# Fitting a minibinder to the helix and strands of RuvC

The surface covered by this binder is one face of a target helix, together with the strands and loops beside it. It mixes hydrophobic patches with polar side chains and exposed backbone. The target is the crossover junction endodeoxyribonuclease RuvC from an unclassified Psychrobacillus, and the binder is a 74-residue miniprotein with two helices and an N-terminal loop.

Target sequence: MSIVQVNQVFLGVDQGIANCGYAFIQATKNGLHLLSSGTIKTPAKTPSHTRVYTIFCLLEEYCSIYKPIIMGGELLMFSPPRKSGGNESASMMTVNLVSGALCVLAAKQGIDYKEYIPGSIRKTVTGKGKATQQELKEVLSSLINKKRFSKHELDAVAIAVHLEKKYREEREEKND

Starting binder: MPEGLVYSFRTRADRREAKRLQAQKSAYDKEMQAVITKFLNGEITPEELLADLRKIREEASAAWDELQRLLAKN

Here is the predicted structure of the unmutated complex.
């Protein structure tokens, strides 16, 4: 007779420094349950290291409460640079800072860390790699019984759902 | 009376307790947001940030554990 598995928790993070979306979902025998979600807002006038530290500290406390087994974000892809005199996006640099803080947090608390390209996440949730924000919202609203999301919160929920799906698929492969 | 995110508890007492615990969780989220806002505004030190967040987390963990026990019953 099988023992019912522990209800696992997954953390999705939309890694913006100004608006860091987060979502904790729990996989249960009855489906997915949204435990907590929101957006961590940090002002542009505050030094980046202080903004990143704030994000780290808050997520660390939430992870201590909910104890996710996996956390994840979007895999940061950039186009190969053209020689253009150094006009790289500052927002690309700050997303890297948040991702680094997430790696440290994951290592510190023994949480597995994953990143996925946005198209893969959208395909998992909607079946379409190029799904619109509205299509994503429609599926996720039904899936987790929630109707209102900020943009960053929605993206974080999508990531958390993707992590759960990949975890479940990996387990099914090992048990076949 | 707001419709909770938790459905179909077996007793009215359990439904009432789940609503109380969810309201507590929402209050703790607001407290944590208030603490980080103070830190970002330079009103508290990094040491105060950590101490205040951890105090809230300890209380939130207790409410979280109780809510999980209640959900497992239903």
């Amino acid at each position: 007779m099988s023992i019912v598995q522990v209800n696992q928790v997954f953390l999705g993070v939309d890694q913006g420094i100004a608006n860091c979306g987060y979502a904790f979902i729990q996989a249960t025998k009855n489906g997915l349950h949204l435990l907590s979600s929101g957006t961590i807002k940090t002002p542009a006038k505050t030094p980046s290291h202080t903004r990143v530290y704030t994000i780290f500290c808050l997520l660390e406390e939430y992870c201590s409460i909910y104890k996710p087994i996996i956390m994840g974000g979007e895999l940061l892809m950039f186009s190969p640079p053209r020689k253009s005199g150094g006009n790289e996006s500052a927002s690309m640099m700050t997303v890297n800072l948040v991702s680094g803080a997430l790696c440290v947090l994951a290592a510190k608390q023994g949480i597995d860390y994953k990143e996925y390209i946005p198209g893969s996440i959208r395909k998992t949730v909607t079946g379409k790699g190029k799904a619109t924000q509205q299509e994503l919202k429609e599926v996720l609203s039904s899936l987790i019984n929630k109707k209102r999301f900020s943009k960053h919160e929605l993206d974080a929920v999508a990531i958390a759902v993707h992590l759960e799906k990949k975890y479940r698929e990996e387990r099914e492969e090992k048990n076949d | 009376m707001p419709e909770g995110l938790v459905y179909s508890f077996r007793t009215r007492a359990d439904r009432r307790e789940a609503k109380r615990l969810q309201a507590q969780k929402s209050a703790y989220d607001k407290e944590m947001q208030a603490v980080i806002t103070k830190f970002l505004n330079g009103e508290i030190t990094p040491e105060e940030l950590l101490a205040d967040l951890r105090k809230i987390r300890e209380e939130a963990s207790a409410a979280w554990d109780e809510l999980q026990r209640l959900l497992a019953k239903n």

All structures and binding outcomes here are computational predictions, with nothing measured. Each mutant is built on, and compared with, the best design so far, called the baseline. Edits always refer to the binder, and target residues are marked as such.

## Along the target helix

The first mutant combines Leu53Tyr and Trp64Val, and it is a much poorer predicted binder. Tyr53 reaches the same target residues as the leucine: Cys57, Leu58 and Glu61. Val64 stays against target Ile65 and Tyr66 but loses the tryptophan's contact with target Leu35 and its hydrogen bond to the Ile65 backbone. The binder also shifts, and either edit could be responsible.

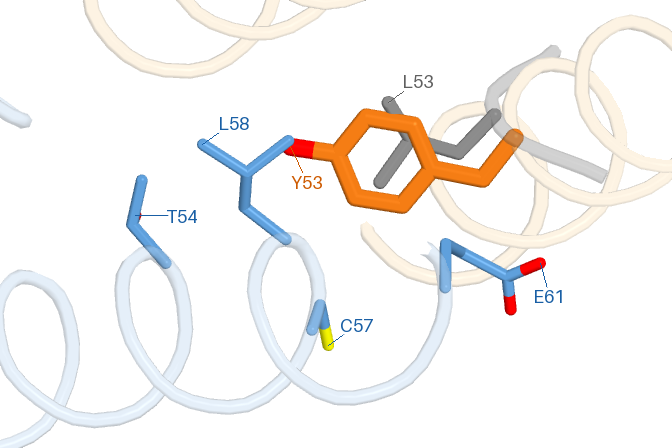
Leu53Tyr beside target Cys57, Leu58 and Glu61, with the old side chain gray, the new one orange and the target's residues blue. In every panel, a dashed line is a polar contact in that particular model; the text goes by what most predictions agree on, which may be fewer bonds.

With Ile36Met, Leu40Phe and Gln68Tyr, predicted affinity decreases sharply. Met36 adds target Ile40 to its neighbors, Phe40 adds target Thr46, and Tyr68 trades a hydrogen bond to target Gln26 for one to the target Asn7 backbone. However, the binder moves, and Trp64 loses some of its hold. The new side chains may only fit by displacing it.

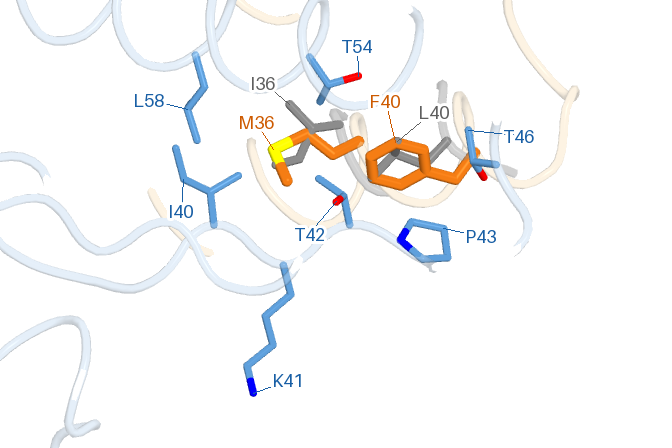
Leu40Phe and Ile36Met near target Ile40, Thr42, Pro43, Thr46, Thr54 and Leu58.

Pairing Leu53Tyr with Arg54Tyr gives a mutant expected to be a far weaker binder. In the baseline, Leu53 lies against the target helix and Arg54 forms a salt bridge with target Glu61. The mutant has no reliably modelled placement, so its contacts cannot be read. Two adjacent rings might crowd this spot.

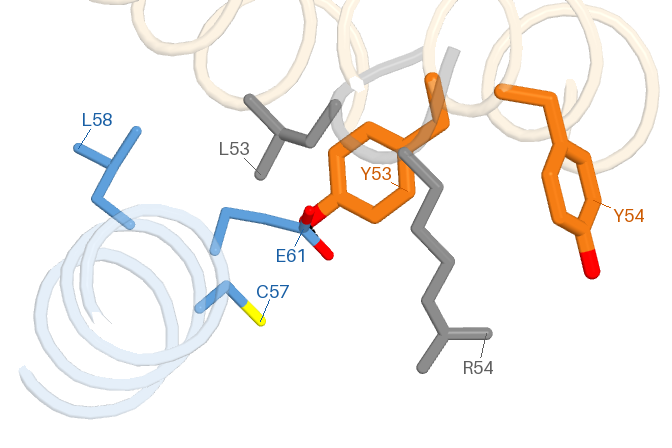
Leu53Tyr and Arg54Tyr with target Cys57, Leu58 and Glu61.

Gln33Met and Arg54Met leave predicted affinity essentially unchanged. Met33 settles against target Tyr22 and Leu58, which the glutamine only grazed, while Met54 gives up the salt bridge to target Glu61. Either that bridge matters little or the added packing offsets its loss.

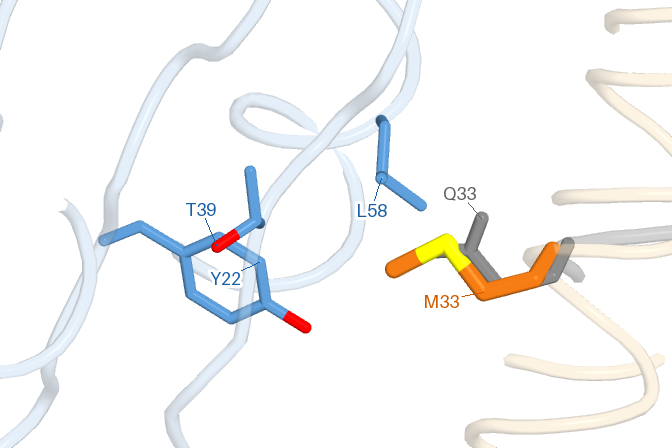
Gln33Met near target Tyr22, Thr39 and Leu58.

The mutant carrying Ile36Val and Gln68Arg is a poorer predicted binder. Valine still meets target Thr54 and Leu58, though with one carbon fewer to bury. Arg68 loses the hydrogen bond to target Gln26, and binder Asp29 loses its bond to target Tyr62. Thinner packing and the missing bonds could both contribute.

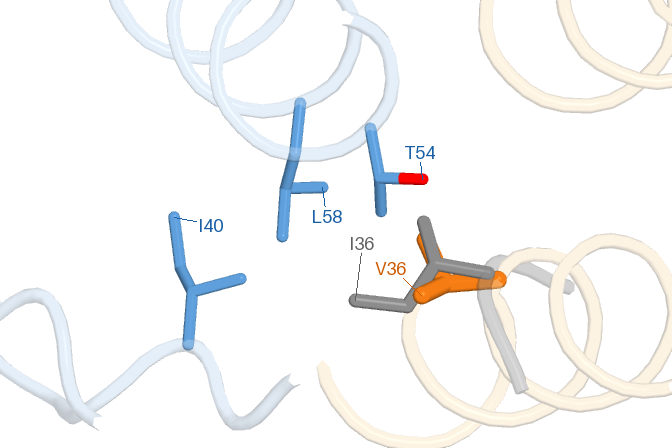
Ile36Val with target Ile40, Thr54 and Leu58.

## The target's tyrosines and neighboring strands

Asp29Glu, Gln33Tyr and Asn74Gln together increase predicted affinity, and this mutant becomes the baseline. Where Asp29 hydrogen-bonded to target Tyr62, the longer glutamate lies against that ring and bonds to target Ser36 and Tyr66. Tyr33 turns a glancing contact into packing with target Tyr22 and Leu58, plus a hydrogen bond to Tyr22. Gln74 hardly reaches the target, so the other two edits are likelier contributors, though neither is tested alone.

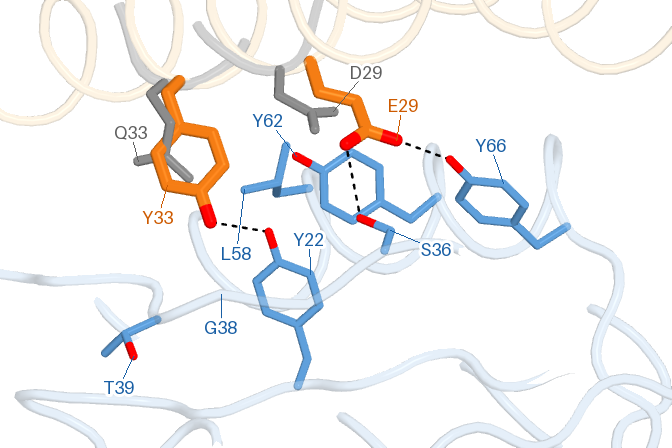
Gln33Tyr and Asp29Glu among target Tyr22, Ser36, Leu58, Tyr62 and Tyr66.

Val6Arg with Glu29Tyr is expected to make a weaker binder. Arg6 leaves the valine's resting place on target Asn30, Gly31 and Leu32, and hydrogen-bonds to target His33 and the Leu143 backbone. Tyr29 keeps both of the glutamate's bonding partners. Nearby, binder Lys25 loses its bond to target Tyr66, suggesting that the ring disturbs the local polar network.

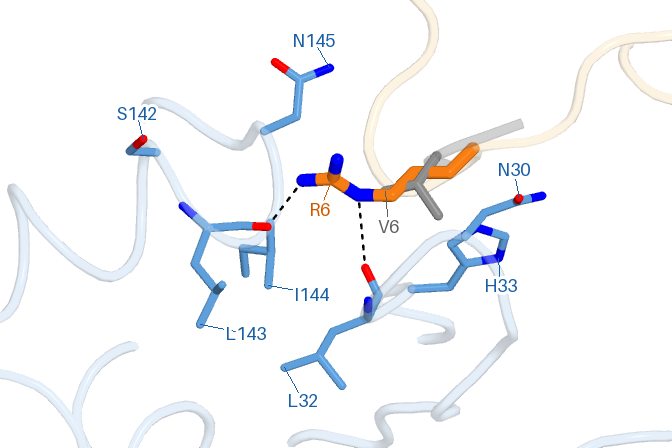
Val6Arg near target Asn30, Leu32, His33 and Leu143.

Predicted affinity also decreases for Leu5Val, Met32Phe and Phe39Tyr. Val5 still touches target His33, and Tyr39 keeps target Thr50 and Tyr53. Phe32 extends the methionine's footprint from target Leu58 and Tyr62 to Glu61 and Ile65. Binder Tyr7 slips off target Thr28, but the contacts offer no clear explanation.

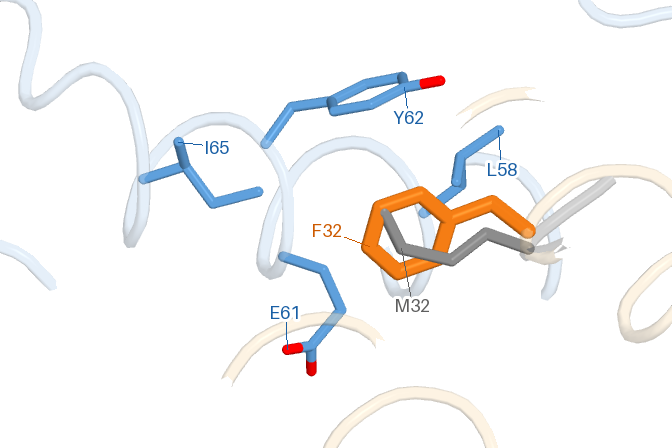
Met32Phe with target Leu58, Glu61, Tyr62 and Ile65.

A mutant with Leu5Ser, Arg57Met and Trp64Gln is about as good a predicted binder as the baseline. Ser5 exchanges packing against target His33 for a backbone hydrogen bond to target Asn145. Met57 keeps the arginine's neighbors but cannot form its salt bridge with target Glu61. Gln64 retains target Ile65 and Tyr66 while releasing Leu35. Gains and losses may cancel, and the edits are not kept.

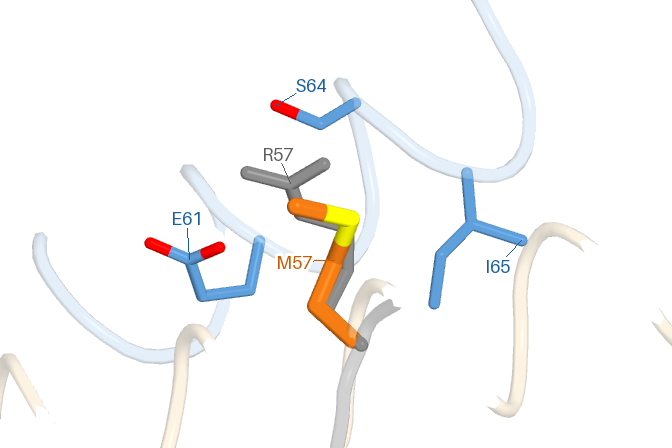
Arg57Met beside target Glu61, Ser64 and Ile65.

## The hydrophobic center and its margins

Ile36Leu and Leu40Gly bring a large decrease in predicted affinity. Leu36 keeps target Leu58 but lets go of Thr54. Glycine has no side chain to replace Leu40 against target Thr42, Pro43 and Thr54, and it tends to destabilize helices. Both edits thus uncover the same threonine, which plausibly loosens this end of the interface.

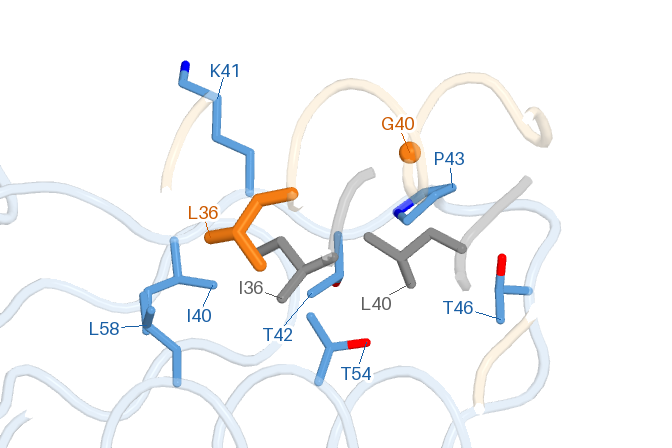
Ile36Leu and Leu40Gly near target Thr42, Pro43, Thr54 and Leu58.

Combining Glu29Tyr with Leu53Lys yields a far poorer predicted binder. The edits replace the glutamate bonded to target Ser36 and Tyr66 and the leucine lying against target Cys57 and Glu61. No trustworthy arrangement of the complex emerges. Burying a lysine's charge could be costly, but Tyr29 has also appeared in another unfavorable mutant.

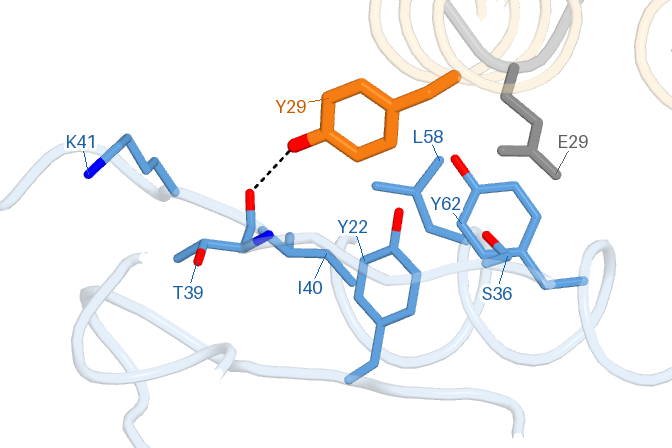
Glu29Tyr with target Tyr22, Ser36, Leu58 and Tyr62.

Leu5Ser and Trp64Gln produce a mutant expected to be a stronger binder, and both edits enter the baseline. Ser5 only brushes target His33, which binder Val6 now contacts. Gln64 again keeps target Ile65 and Tyr66 without Leu35, so this edge apparently does not need a large ring. Binder Tyr33 switches its hydrogen bond from target Tyr22 to the Lys41 backbone.

These contacts do not clearly explain the gain. The comparison with the earlier triple mutant is more useful: it differed only by Arg57Met and showed no gain, suggesting that the arginine and its salt bridge help.

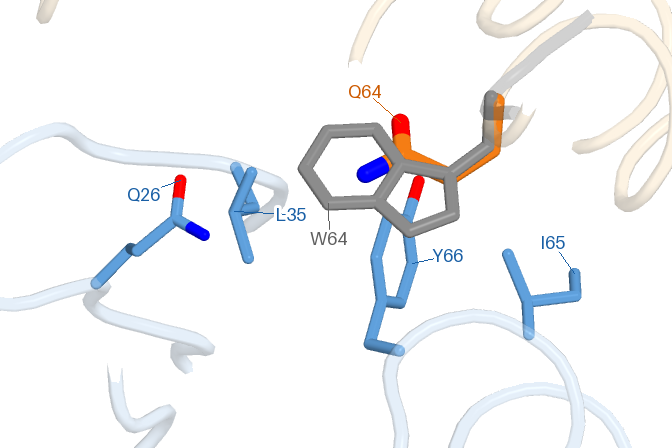
Trp64Gln near target Gln26, Leu35, Ile65 and Tyr66.

## The binder's N-terminal loop and second helix

Predicted affinity holds steady with Tyr7Leu and Ala51Arg, so the baseline stands. Leucine takes over the tyrosine's contact with target His33, and position 51 has no lasting contact as either residue. The aromatic ring at position 7 seems dispensable here.

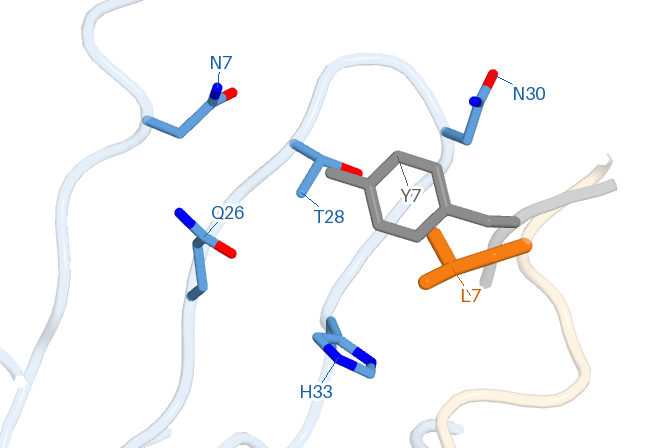
Tyr7Leu near target Gln26, Thr28, Asn30 and His33.

The Val6Asn and Met32Ile mutant is expected to be a much weaker binder. Asn6 replaces packing against target Asn30, Gly31 and His33 with hydrogen bonds to target Leu32, His33 and Leu143. Ile32 keeps target Tyr62 and adds Leu58, while binder Tyr33 loses its bond to the target Lys41 backbone. As with Arg6, the new hydrogen bonds may not repay the cost of stripping water from polar groups, though the branched isoleucine could also fit poorly.

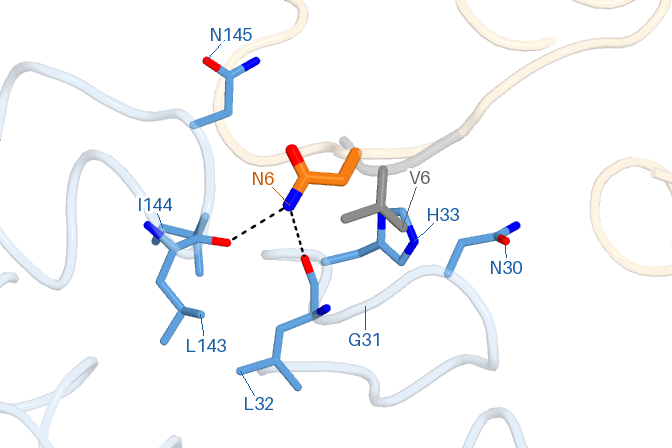
Val6Asn with target Asn30, Gly31, Leu32, His33 and Leu143.

Tyr7Leu and Arg57Met decrease predicted affinity. This time Leu7 leaves target His33 and only skims Asn30. Met57 preserves the packing against target Glu61, Ser64 and Ile65, without the salt bridge. Since Leu7 was tolerated before, the missing charge is the likelier cause.

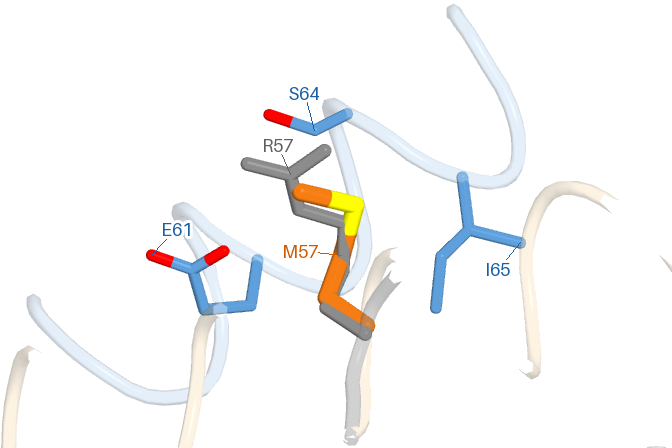
Arg57Met with target Glu61, Ser64 and Ile65.

Leu53His with Gln68Phe makes a poorer predicted binder. His53 has no stable contact where leucine met target Cys57 and Glu61. Phe68 gives up the hydrogen bond to target Gln26 and spreads across target Asn7, Val9, Gln26, Leu35 and Tyr66. The binder shifts, and its Val6 and Tyr7 leave target His33. A broader patch at one end may come at the expense of the fit elsewhere.

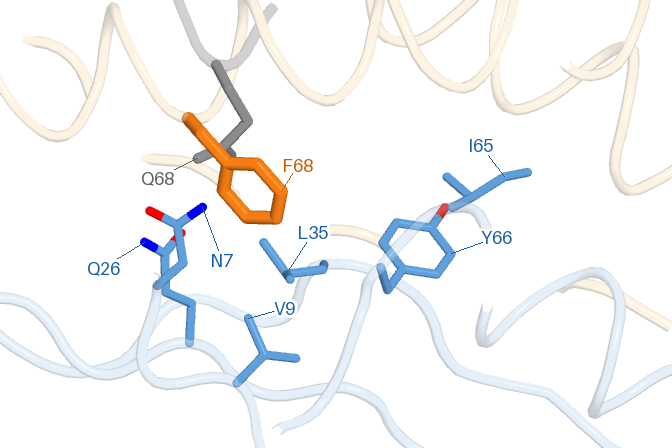
Gln68Phe among target Asn7, Val9, Gln26, Leu35 and Tyr66.

For Leu50Glu and Arg57Met, predicted affinity stays about level, and neither edit is retained. Glu50 leaves the leucine's partner, target Cys57, to lie against target Tyr53 and hydrogen-bond to it. Met57 again lacks the salt bridge to target Glu61. The new bond, or renewed packing of binder Met32 and Tyr33 against target Leu58, may compensate.

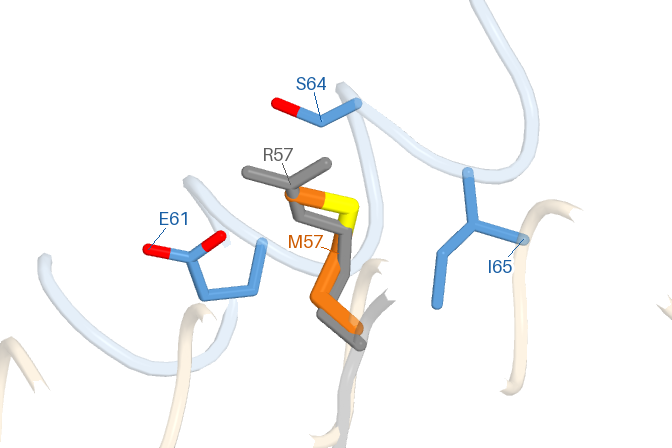
Arg57Met next to target Glu61, Ser64 and Ile65.

A mutant with Val6Phe and Tyr7Leu is a comparable predicted binder to the baseline. Phe6 loses the valine's packing and merely grazes target Thr28 and Asn30, while Leu7 has little contact left with target His33. Close packing by these loop side chains therefore seems optional.

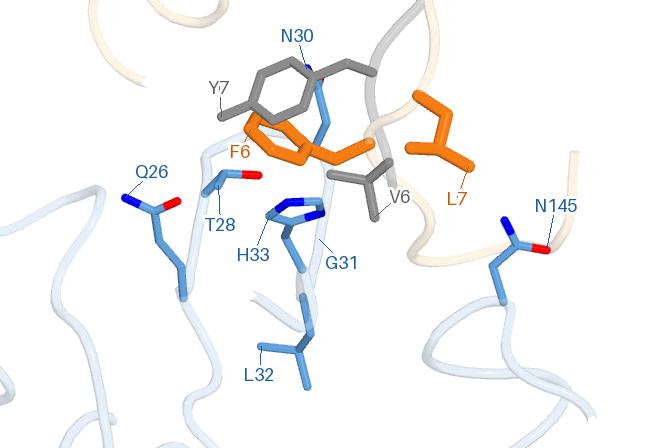
Val6Phe and Tyr7Leu near target Thr28, Asn30, Gly31 and His33.

## What this surface asks of a binder

The best design carries Leu5Ser, Asp29Glu, Gln33Tyr, Trp64Gln and Asn74Gln. It is a better predicted binder than the starting design, and its interface is modelled with confidence.

Best binder: MPEGSVYSFRTRADRREAKRLQAQKSAYEKEMYAVITKFLNGEITPEELLADLRKIREEASAAQDELQRLLAKQ

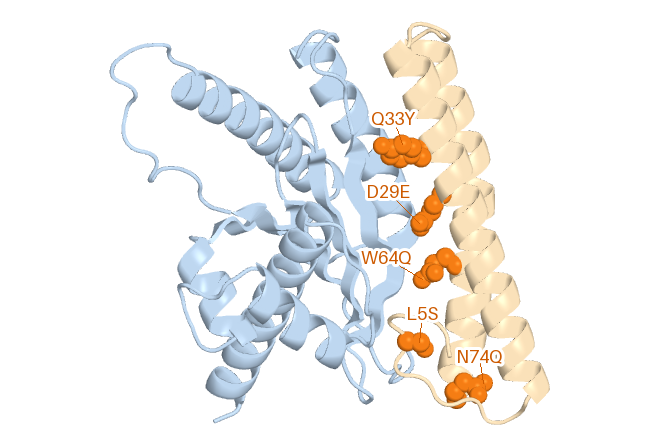
The whole final complex, with the target pale blue, the binder pale orange and the side chains that differ from the start as orange spheres.

The predictions favor a hydrophobic center along the target helix, made of binder Met32, Ile36, Phe39, Leu40, Leu49 and Leu53. In particular, Ile36 and Leu40 cover target Thr54, and Leu53 covers target Cys57. Every mutant that alters position 32, 36, 39, 40 or 53 has lower predicted affinity, although each also carries other edits.

Around that center, the predictions favor polar side chains with enough reach: Glu29 for target Ser36 and Tyr66, Tyr33 for the target Lys41 backbone, Arg57 for target Glu61 and Gln68 for target Gln26. Glutamine suffices at position 64, and serine at position 5. The N-terminal loop makes backbone hydrogen bonds through Gly4, and position 6 fares best when nonpolar.

The changes to avoid, by these predictions, are aromatic or charged replacements for Leu53, resizing the residues at 36 and 40, tyrosine at 29, and bulkier side chains at 68. Extra contacts are a poor guide on this surface, especially when they move the binder out of position.